# Mutating a minibinder against TssJ

Our target is TssJ, a type VI secretion system lipoprotein from Caballeronia.

Target sequence: MMSKPNQMACAVLLILGLSGCGLWQATSDGATSAYQAMTDWRVKAVDVDMRARADLNPDASGHPHPVAVRVYQLKDRARFDSASFNELLHHDRSVLGRDLQASVSAVVNPGASASVSQPMQKETAFIAIAAFYRNADQAGGWKQVIAARKLPDDAPVKLTLADSKLDMESKAKAGKK

Starting binder: MKEYVYKGSPPVRAYKDGNRISFYIKYDGETEPIIIRKKFPSPVSDDEFERELEKLIFLLERQ

This is the structural model for those sequences.
Amino acid sequence: MMSKPNQMACAVLLILGLSGCGLWQATSDGATSAYQAMTDWRVKAVDVDMRARADLNPDASGHPHPVAVRVYQLKDRARFDSASFNELLHHDRSVLGRDLQASVSAVVNPGASASVSQPMQKETAFIAIAAFYRNADQAGGWKQVIAARKLPDDAPVKLTLADSKLDMESKAKAGKK
Amino acid sequence: MKEYVYKGSPPVRAYKDGNRISFYIKYDGETEPIIIRKKFPSPVSDDEFERELEKLIFLLERQ
């Protein structure tokens, strides 16, 4: 058995291909190979691209900071629209309740980019996005919503994050082909 | 390109390549993974990559 402690070869390598060791083999049919087979099934995805400017999320001294962004899939937007910053930050699952179909969180750094791709849930009617800035204004520039039927078919929803604002480049299908 | 594998629930495969990080998150019963990609202004060190993976796992466990 050559399982020497050179951990870069990964403890995830299959050992025997038996049912017990099949958990390790799950990595070989995990994200990479199963991903390719499953994209041929045309599962609709929620794709969001986020680009942060260098002046992202400044503190009182003007020093930029990372921002946590949550992408929600919702049956209905009303509870999200009514939710305060603190309610979403601290209690999003209970506040959104039965509207919440899925969520994913990502942290975006100043001057950096992030993208998320997640499978669209069956009952999703809206995609809602919240950016948890240090100094979120009351006008709601920290959150955005788009109807799922208006998502671009072949392109992500594009967001620019700057200062304390979340700007959505396209709220409607731009290229209906 | 450097790969890390988290064998928790959900399992995650994480990749670092220069200034880019990718996470592939596969929940049981889902047909496609959740994919998170990040691009940084500078190349990402191994230590930074490990911290990014730890942050992701912490967020996933909150859910």
């Amino acid at each position: 058995m050559m399982s020497k402690p050179n951990q870069m070869a990964c403890a995830v390598l299959l050992i025997l291909g038996l049912s017990g060791c099949g958990l390790w083999q799950a990595t070989s049919d995990g994200a990479t190979s199963a991903y390719q087979a499953m994209t041929d099934w045309r599962v609709k995805a929620v794709d969001v691209d986020m680009r942060a400017r260098a002046d992202l999320n400044p503190d009182a001294s003007g020093h930029p900071h990372p921002v946590a962004v949550r992408v929600y899939q919702l049956k209905d937007r009303a509870r999200f629209d009514s939710a305060s910053f603190n309610e979403l930050l601290h209690h999003d699952r209970s506040v959104l309740g039965r509207d919440l179909q899925a969520s994913v969180s990502a942290v975006v750094n100043p001057g950096a980019s992030a993208s998320v791709s997640q499978p669209m849930q069956k009952e999703t009617a809206f995609i809602a996005i919240a950016a948890f800035y240090r100094n979120a204004d009351q006008a709601g520039g920290w959150k955005q919503v788009i109807a799922a039927r208006k998502l671009p078919d072949d392109a992500p929803v594009k967001l620019t994050l700057a200062d304390s604002k979340l700007d959505m480049e396209s709220k409607a299908k731009a290229g209906k082909k | 390109m450097k790969e890390y594998v988290y064998k928790g629930s959900p399992p995650v495969r994480a990749y670092k390549d220069g200034n880019r990080i990718s996470f592939y998150i596969k929940y049981d019963g889902e047909t496609e993974p959740i994919i998170i990609r990040k691009k940084f202004p500078s190349p990402v060190s191994d230590d930074e990559f490990e911290r990014e993976l730890e942050k992701l796992i912490f967020l996933l466990e909150r859910q």

Every structure and binding effect here is computed and would need confirming by experiment.

## K7V

We begin with binder K7, a loop residue with no steady target contact. All told, the K7V variant is predicted to bind more weakly. It cannot be placed confidently on the target; perhaps this loop prefers a polar residue. The starting binder remains our incumbent, the best design so far.

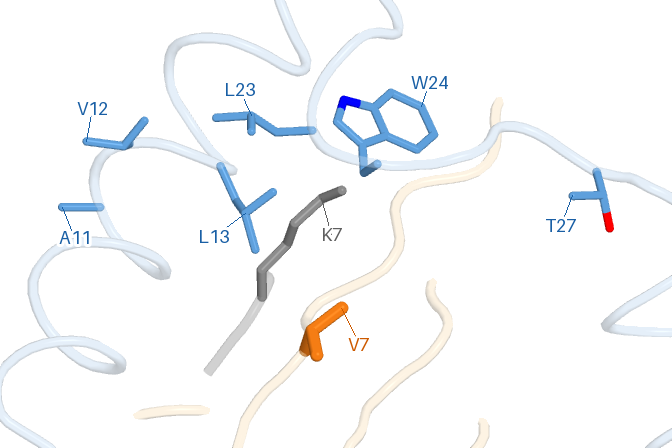
K7V, with the old side chain gray, the new one orange, and target A11, V12, L13, L23, W24 and T27 blue. The close-ups each come from a single predicted structure, whose polar contacts are dashed; the text counts only contacts that most of the models share.

## K7D

Now give that same lysine's position the opposite charge. As for K7D, the binder ends up with about the same predicted affinity. The pose shifts, but aspartate also finds no lasting partner, so the positive charge seems dispensable.

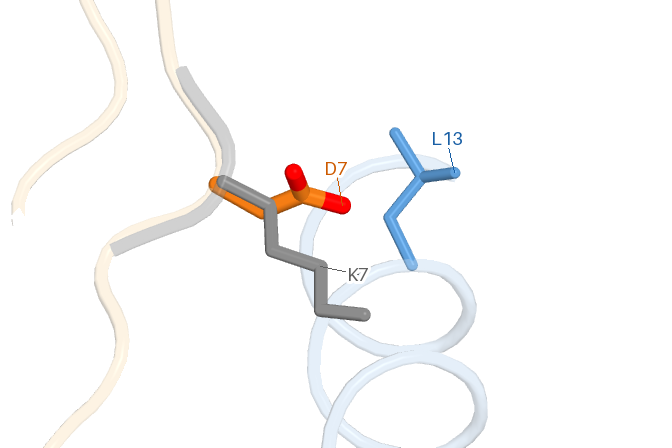
K7D near target L13, with the old binder overlaid on the new pose.

## R13S

Binder R13, in strand 2, grazes target T27. For the R13S variant, predicted affinity holds steady. Serine loses that touch in a shifted pose, suggesting it contributes little.

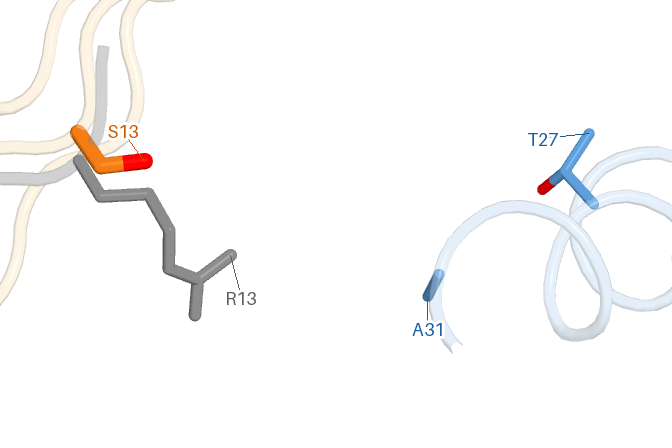
R13S with target T27 and A31.

## K39L

In strand 4, binder K39 shares a backbone hydrogen bond with target S113. K39L is likely, relative to the incumbent, detrimental to predicted binding. No reliable pose emerges, so contacts cannot explain the loss, though a hydrophobic side chain may suit this spot poorly.

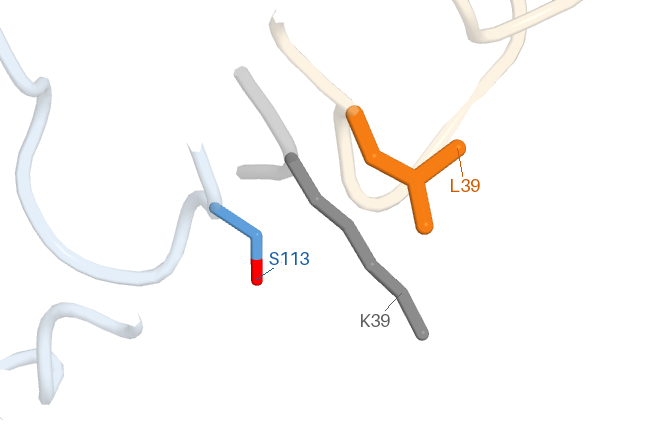
K39L with target S113.

## R37H

Along the same strand, binder R37 pairs backbone to backbone with target S115. Following R37H, the modelled complex shows greatly impaired binding. Its arrangement becomes uncertain. The histidine ring might disturb the strand pairing, but that is conjecture.

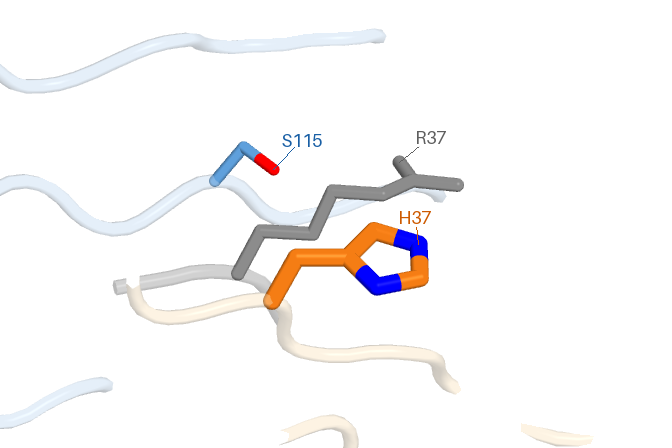
R37H with target S115.

## L56Q

We turn to the binder's helix, where L56 has no consistent target partner. All told, the L56Q variant is predicted to bind far more strongly. Glutamine hydrogen-bonds to the backbone of target S105, and as the pose shifts, binder I36 and L59 settle against target A106. The amide plausibly satisfies an exposed strand backbone, which leucine's side chain cannot do. This design becomes the incumbent.

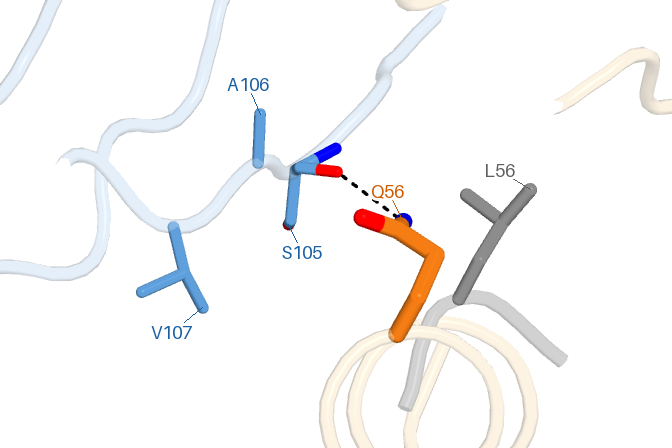
L56Q with target S105, A106 and V107.

## S22T

Carrying Q56 forward, consider binder S22 in strand 3, which lacks a stable target contact. As for S22T, the binder is expected to bind about as well as before. The pose moves, but the added methyl group appears too distant to matter.

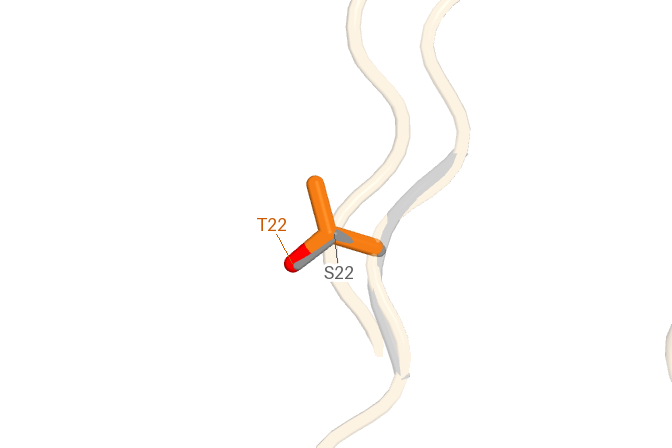
S22T, with the old binder overlaid on the new pose and no target residue close enough to draw.

## K55W

Binder K55, on the helix, brushes target V107 and N109. For the K55W variant, computed affinity is essentially unchanged. Tryptophan rests against target V107 in an altered pose, so added hydrophobic contact need not bring a gain. We keep lysine.

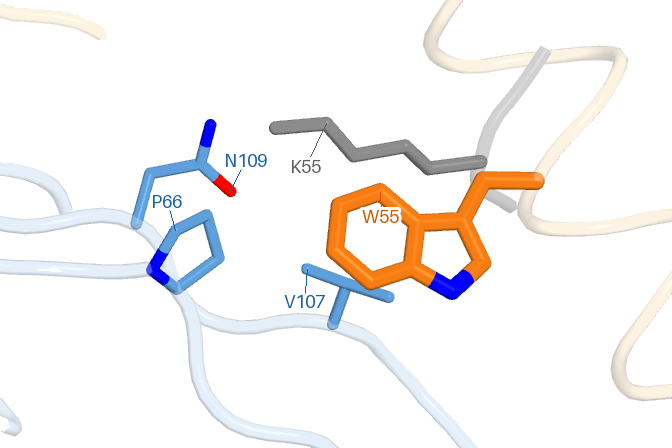
K55W with target P66, V107 and N109.

## Y4Q

In strand 1, binder Y4 makes no sustained contact with TssJ. Relative to the incumbent, Y4Q is predicted to be neutral for binding. Glutamine makes none either, despite a pose change, so this position probably lies outside the interface.

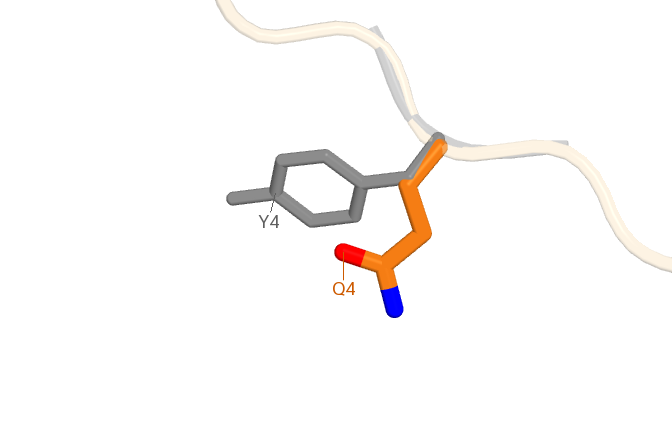
Y4Q, with the old binder overlaid on the new pose and no target residue within drawing range.

## K26H

Binder K26 sits in a loop without a regular target partner. Following K26H, the complex shows about the same predicted binding. The binder repositions, but histidine is equally unengaged, which likely explains the indifference.

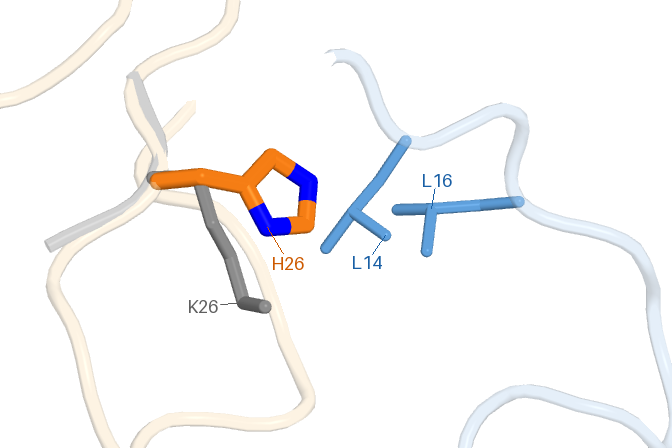
K26H near target L14 and L16, with the old binder overlaid on the new pose.

## K39S

Back to binder K39 and its backbone bond with target S113, this time trying serine. All told, the K39S variant is predicted to bind much like the incumbent. The bond survives a shift in pose. Remember leucine: this position seems to accept a small polar replacement more readily than a hydrophobic one.

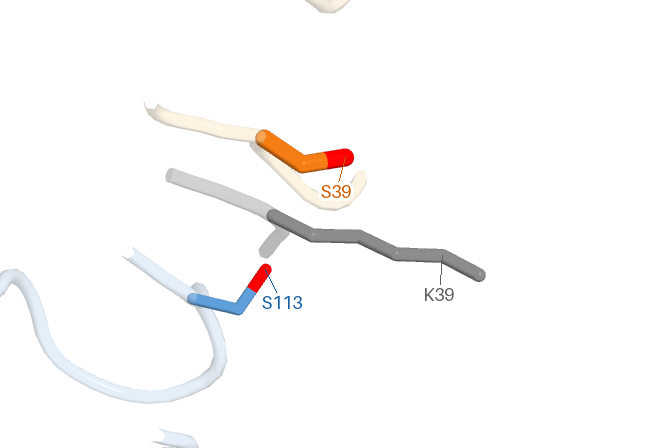
K39S with target S113.

## E52R

From the helix, binder E52 hydrogen-bonds to target N109. As for E52R, the binder ends up with worse predicted binding. Arginine only skims that asparagine, probably because it cannot accept a hydrogen bond as glutamate does. The shifted pose brings binder F40 against target A112 and binder K55 against target V107, apparently without compensating.

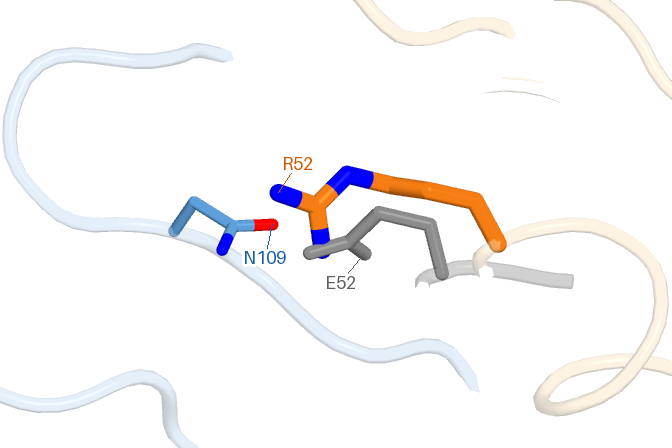
E52R with target N109.

## T31D

Binder T31, in a loop, lightly touches target Q36. For the T31D variant, modelled affinity stays about level. The pose changes and aspartate holds no steady contact, so the original touch looks expendable.

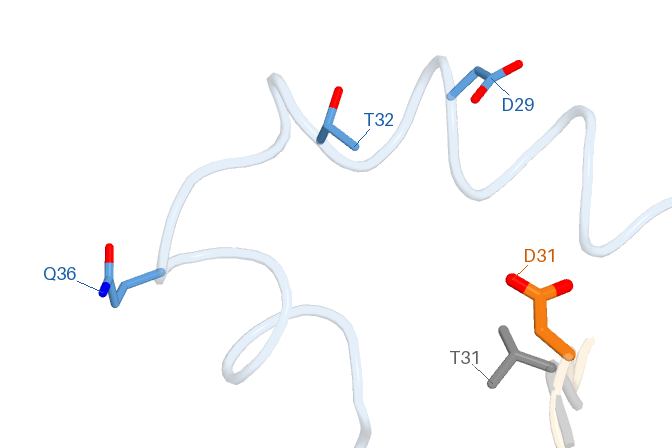
T31D with target D29, T32 and Q36.

## F40I

Just beyond strand 4, binder F40 lies against target N109. Relative to the incumbent, F40I is expected to be detrimental to binding. Isoleucine merely grazes target A112, although binder I36 gains packing with target V104 in the new pose. A flat ring may cover target N109 better than a shorter, branched side chain.

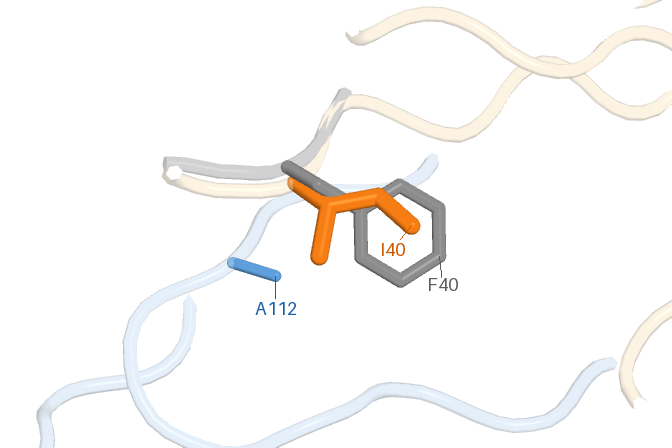
F40I near target A112, with the old binder overlaid on the new pose.

## I36V

Binder I36, in strand 4, nestles against target A106; this mutation trims one carbon. Following I36V, the complex shows impaired predicted binding. The pose shifts and valine meets target V116 instead, suggesting that isoleucine's extra reach helps seat the strand.

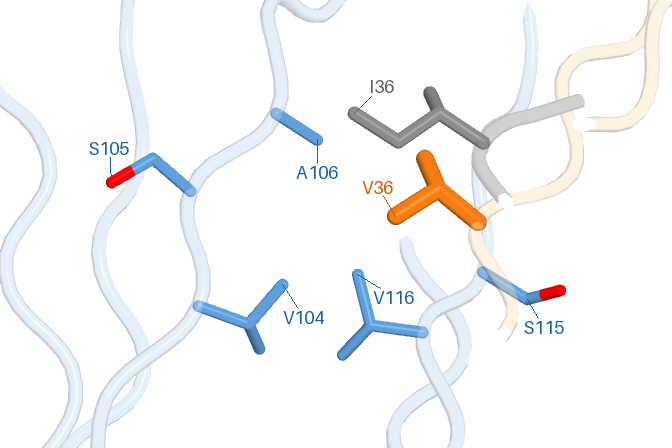
I36V with target V104, S105, A106, S115 and V116.

## V5I

In strand 1, binder V5 makes glancing contact with target V12. All told, the V5I variant is computed to bind about as strongly as the incumbent. Isoleucine keeps no persistent contact, so this position seems peripheral.

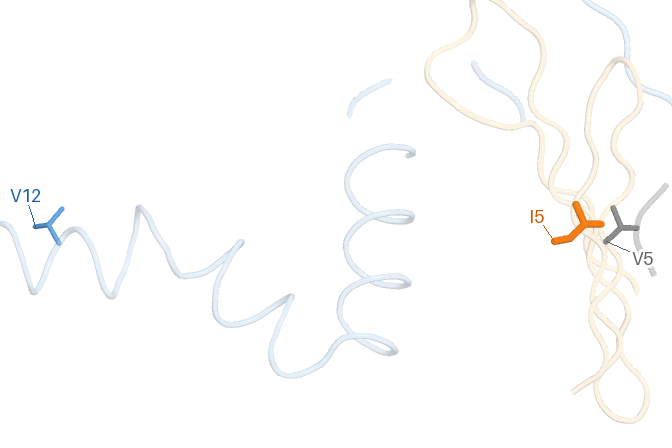
V5I with target V12.

## R37D

We revisit binder R37, backbone-paired with target S115, and reverse its charge. As for R37D, the binder ends up with similar predicted affinity. The pairing persists in an adjusted pose, and binder K38 gains contact with target A114. The backbone bond seems to matter more than charge, so losing arginine's charge is unlikely to explain the histidine result.

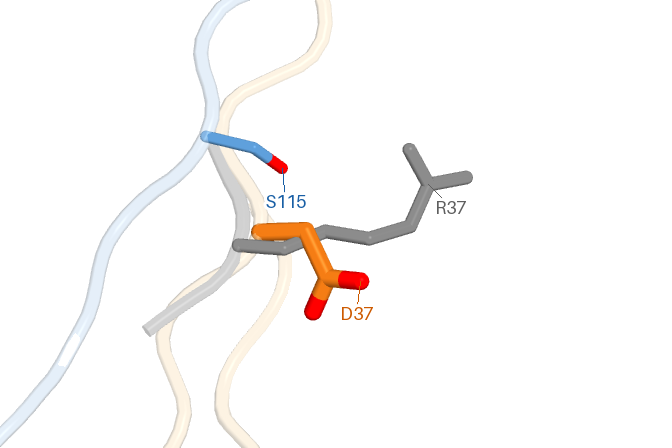
R37D with target S115.

## L59A

On the helix, binder L59 leans on target S105 and A106. For the L59A variant, predicted affinity improves. Alanine only brushes target S105 and V107, but the pose shifts: binder Q56 adds a hydrogen bond to the backbone of target V107, while binder K38 and Q63 pack against target A114 and V104, respectively. Less bulk may let the helix sit more snugly. We keep this mutation.

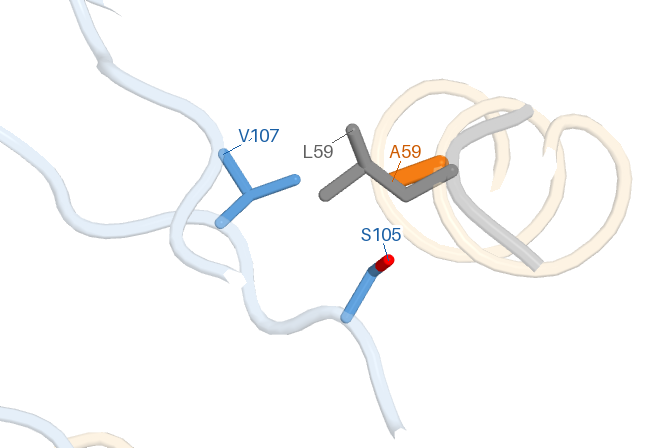
L59A near target S105 and V107, with the old binder overlaid on the new pose.

## L56Q with L59A: what TssJ wants

Our best design overall carries just L56Q and L59A. Its interface is confidently modelled, and it is predicted to bind far better than the start.

Final binder: MKEYVYKGSPPVRAYKDGNRISFYIKYDGETEPIIIRKKFPSPVSDDEFERELEKQIFALERQ

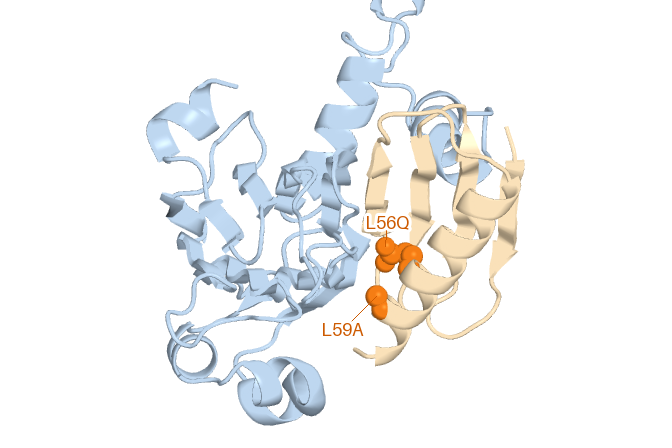
The final complex, with the target pale blue, the binder pale orange, and the side chains from L56Q and L59A as orange spheres.

The predictions favor a binder that pairs strand with strand, joining binder I35, R37 and K39 to target S117, S115 and S113 through their backbones. Binder position 37 tolerates aspartate and position 39 serine. Alongside, hydrophobic side chains provide packing: binder I34 against target V104 and Q118, and a full-length I36 against target A106.

They also favor polar groups that reach the target's backbone at S105 and V107, above all binder Q56, joined by K38 and Q63, with a small residue at binder position 59. Around target N109, they favor the binder's aromatic F40 and hydrogen-bond-accepting E52.

Mutations at binder positions 4, 5, 13, 22, 26, 31 and 55 make little predicted difference. The ones to avoid, on these predictions, are K7V, I36V, K39L, F40I, E52R and especially R37H.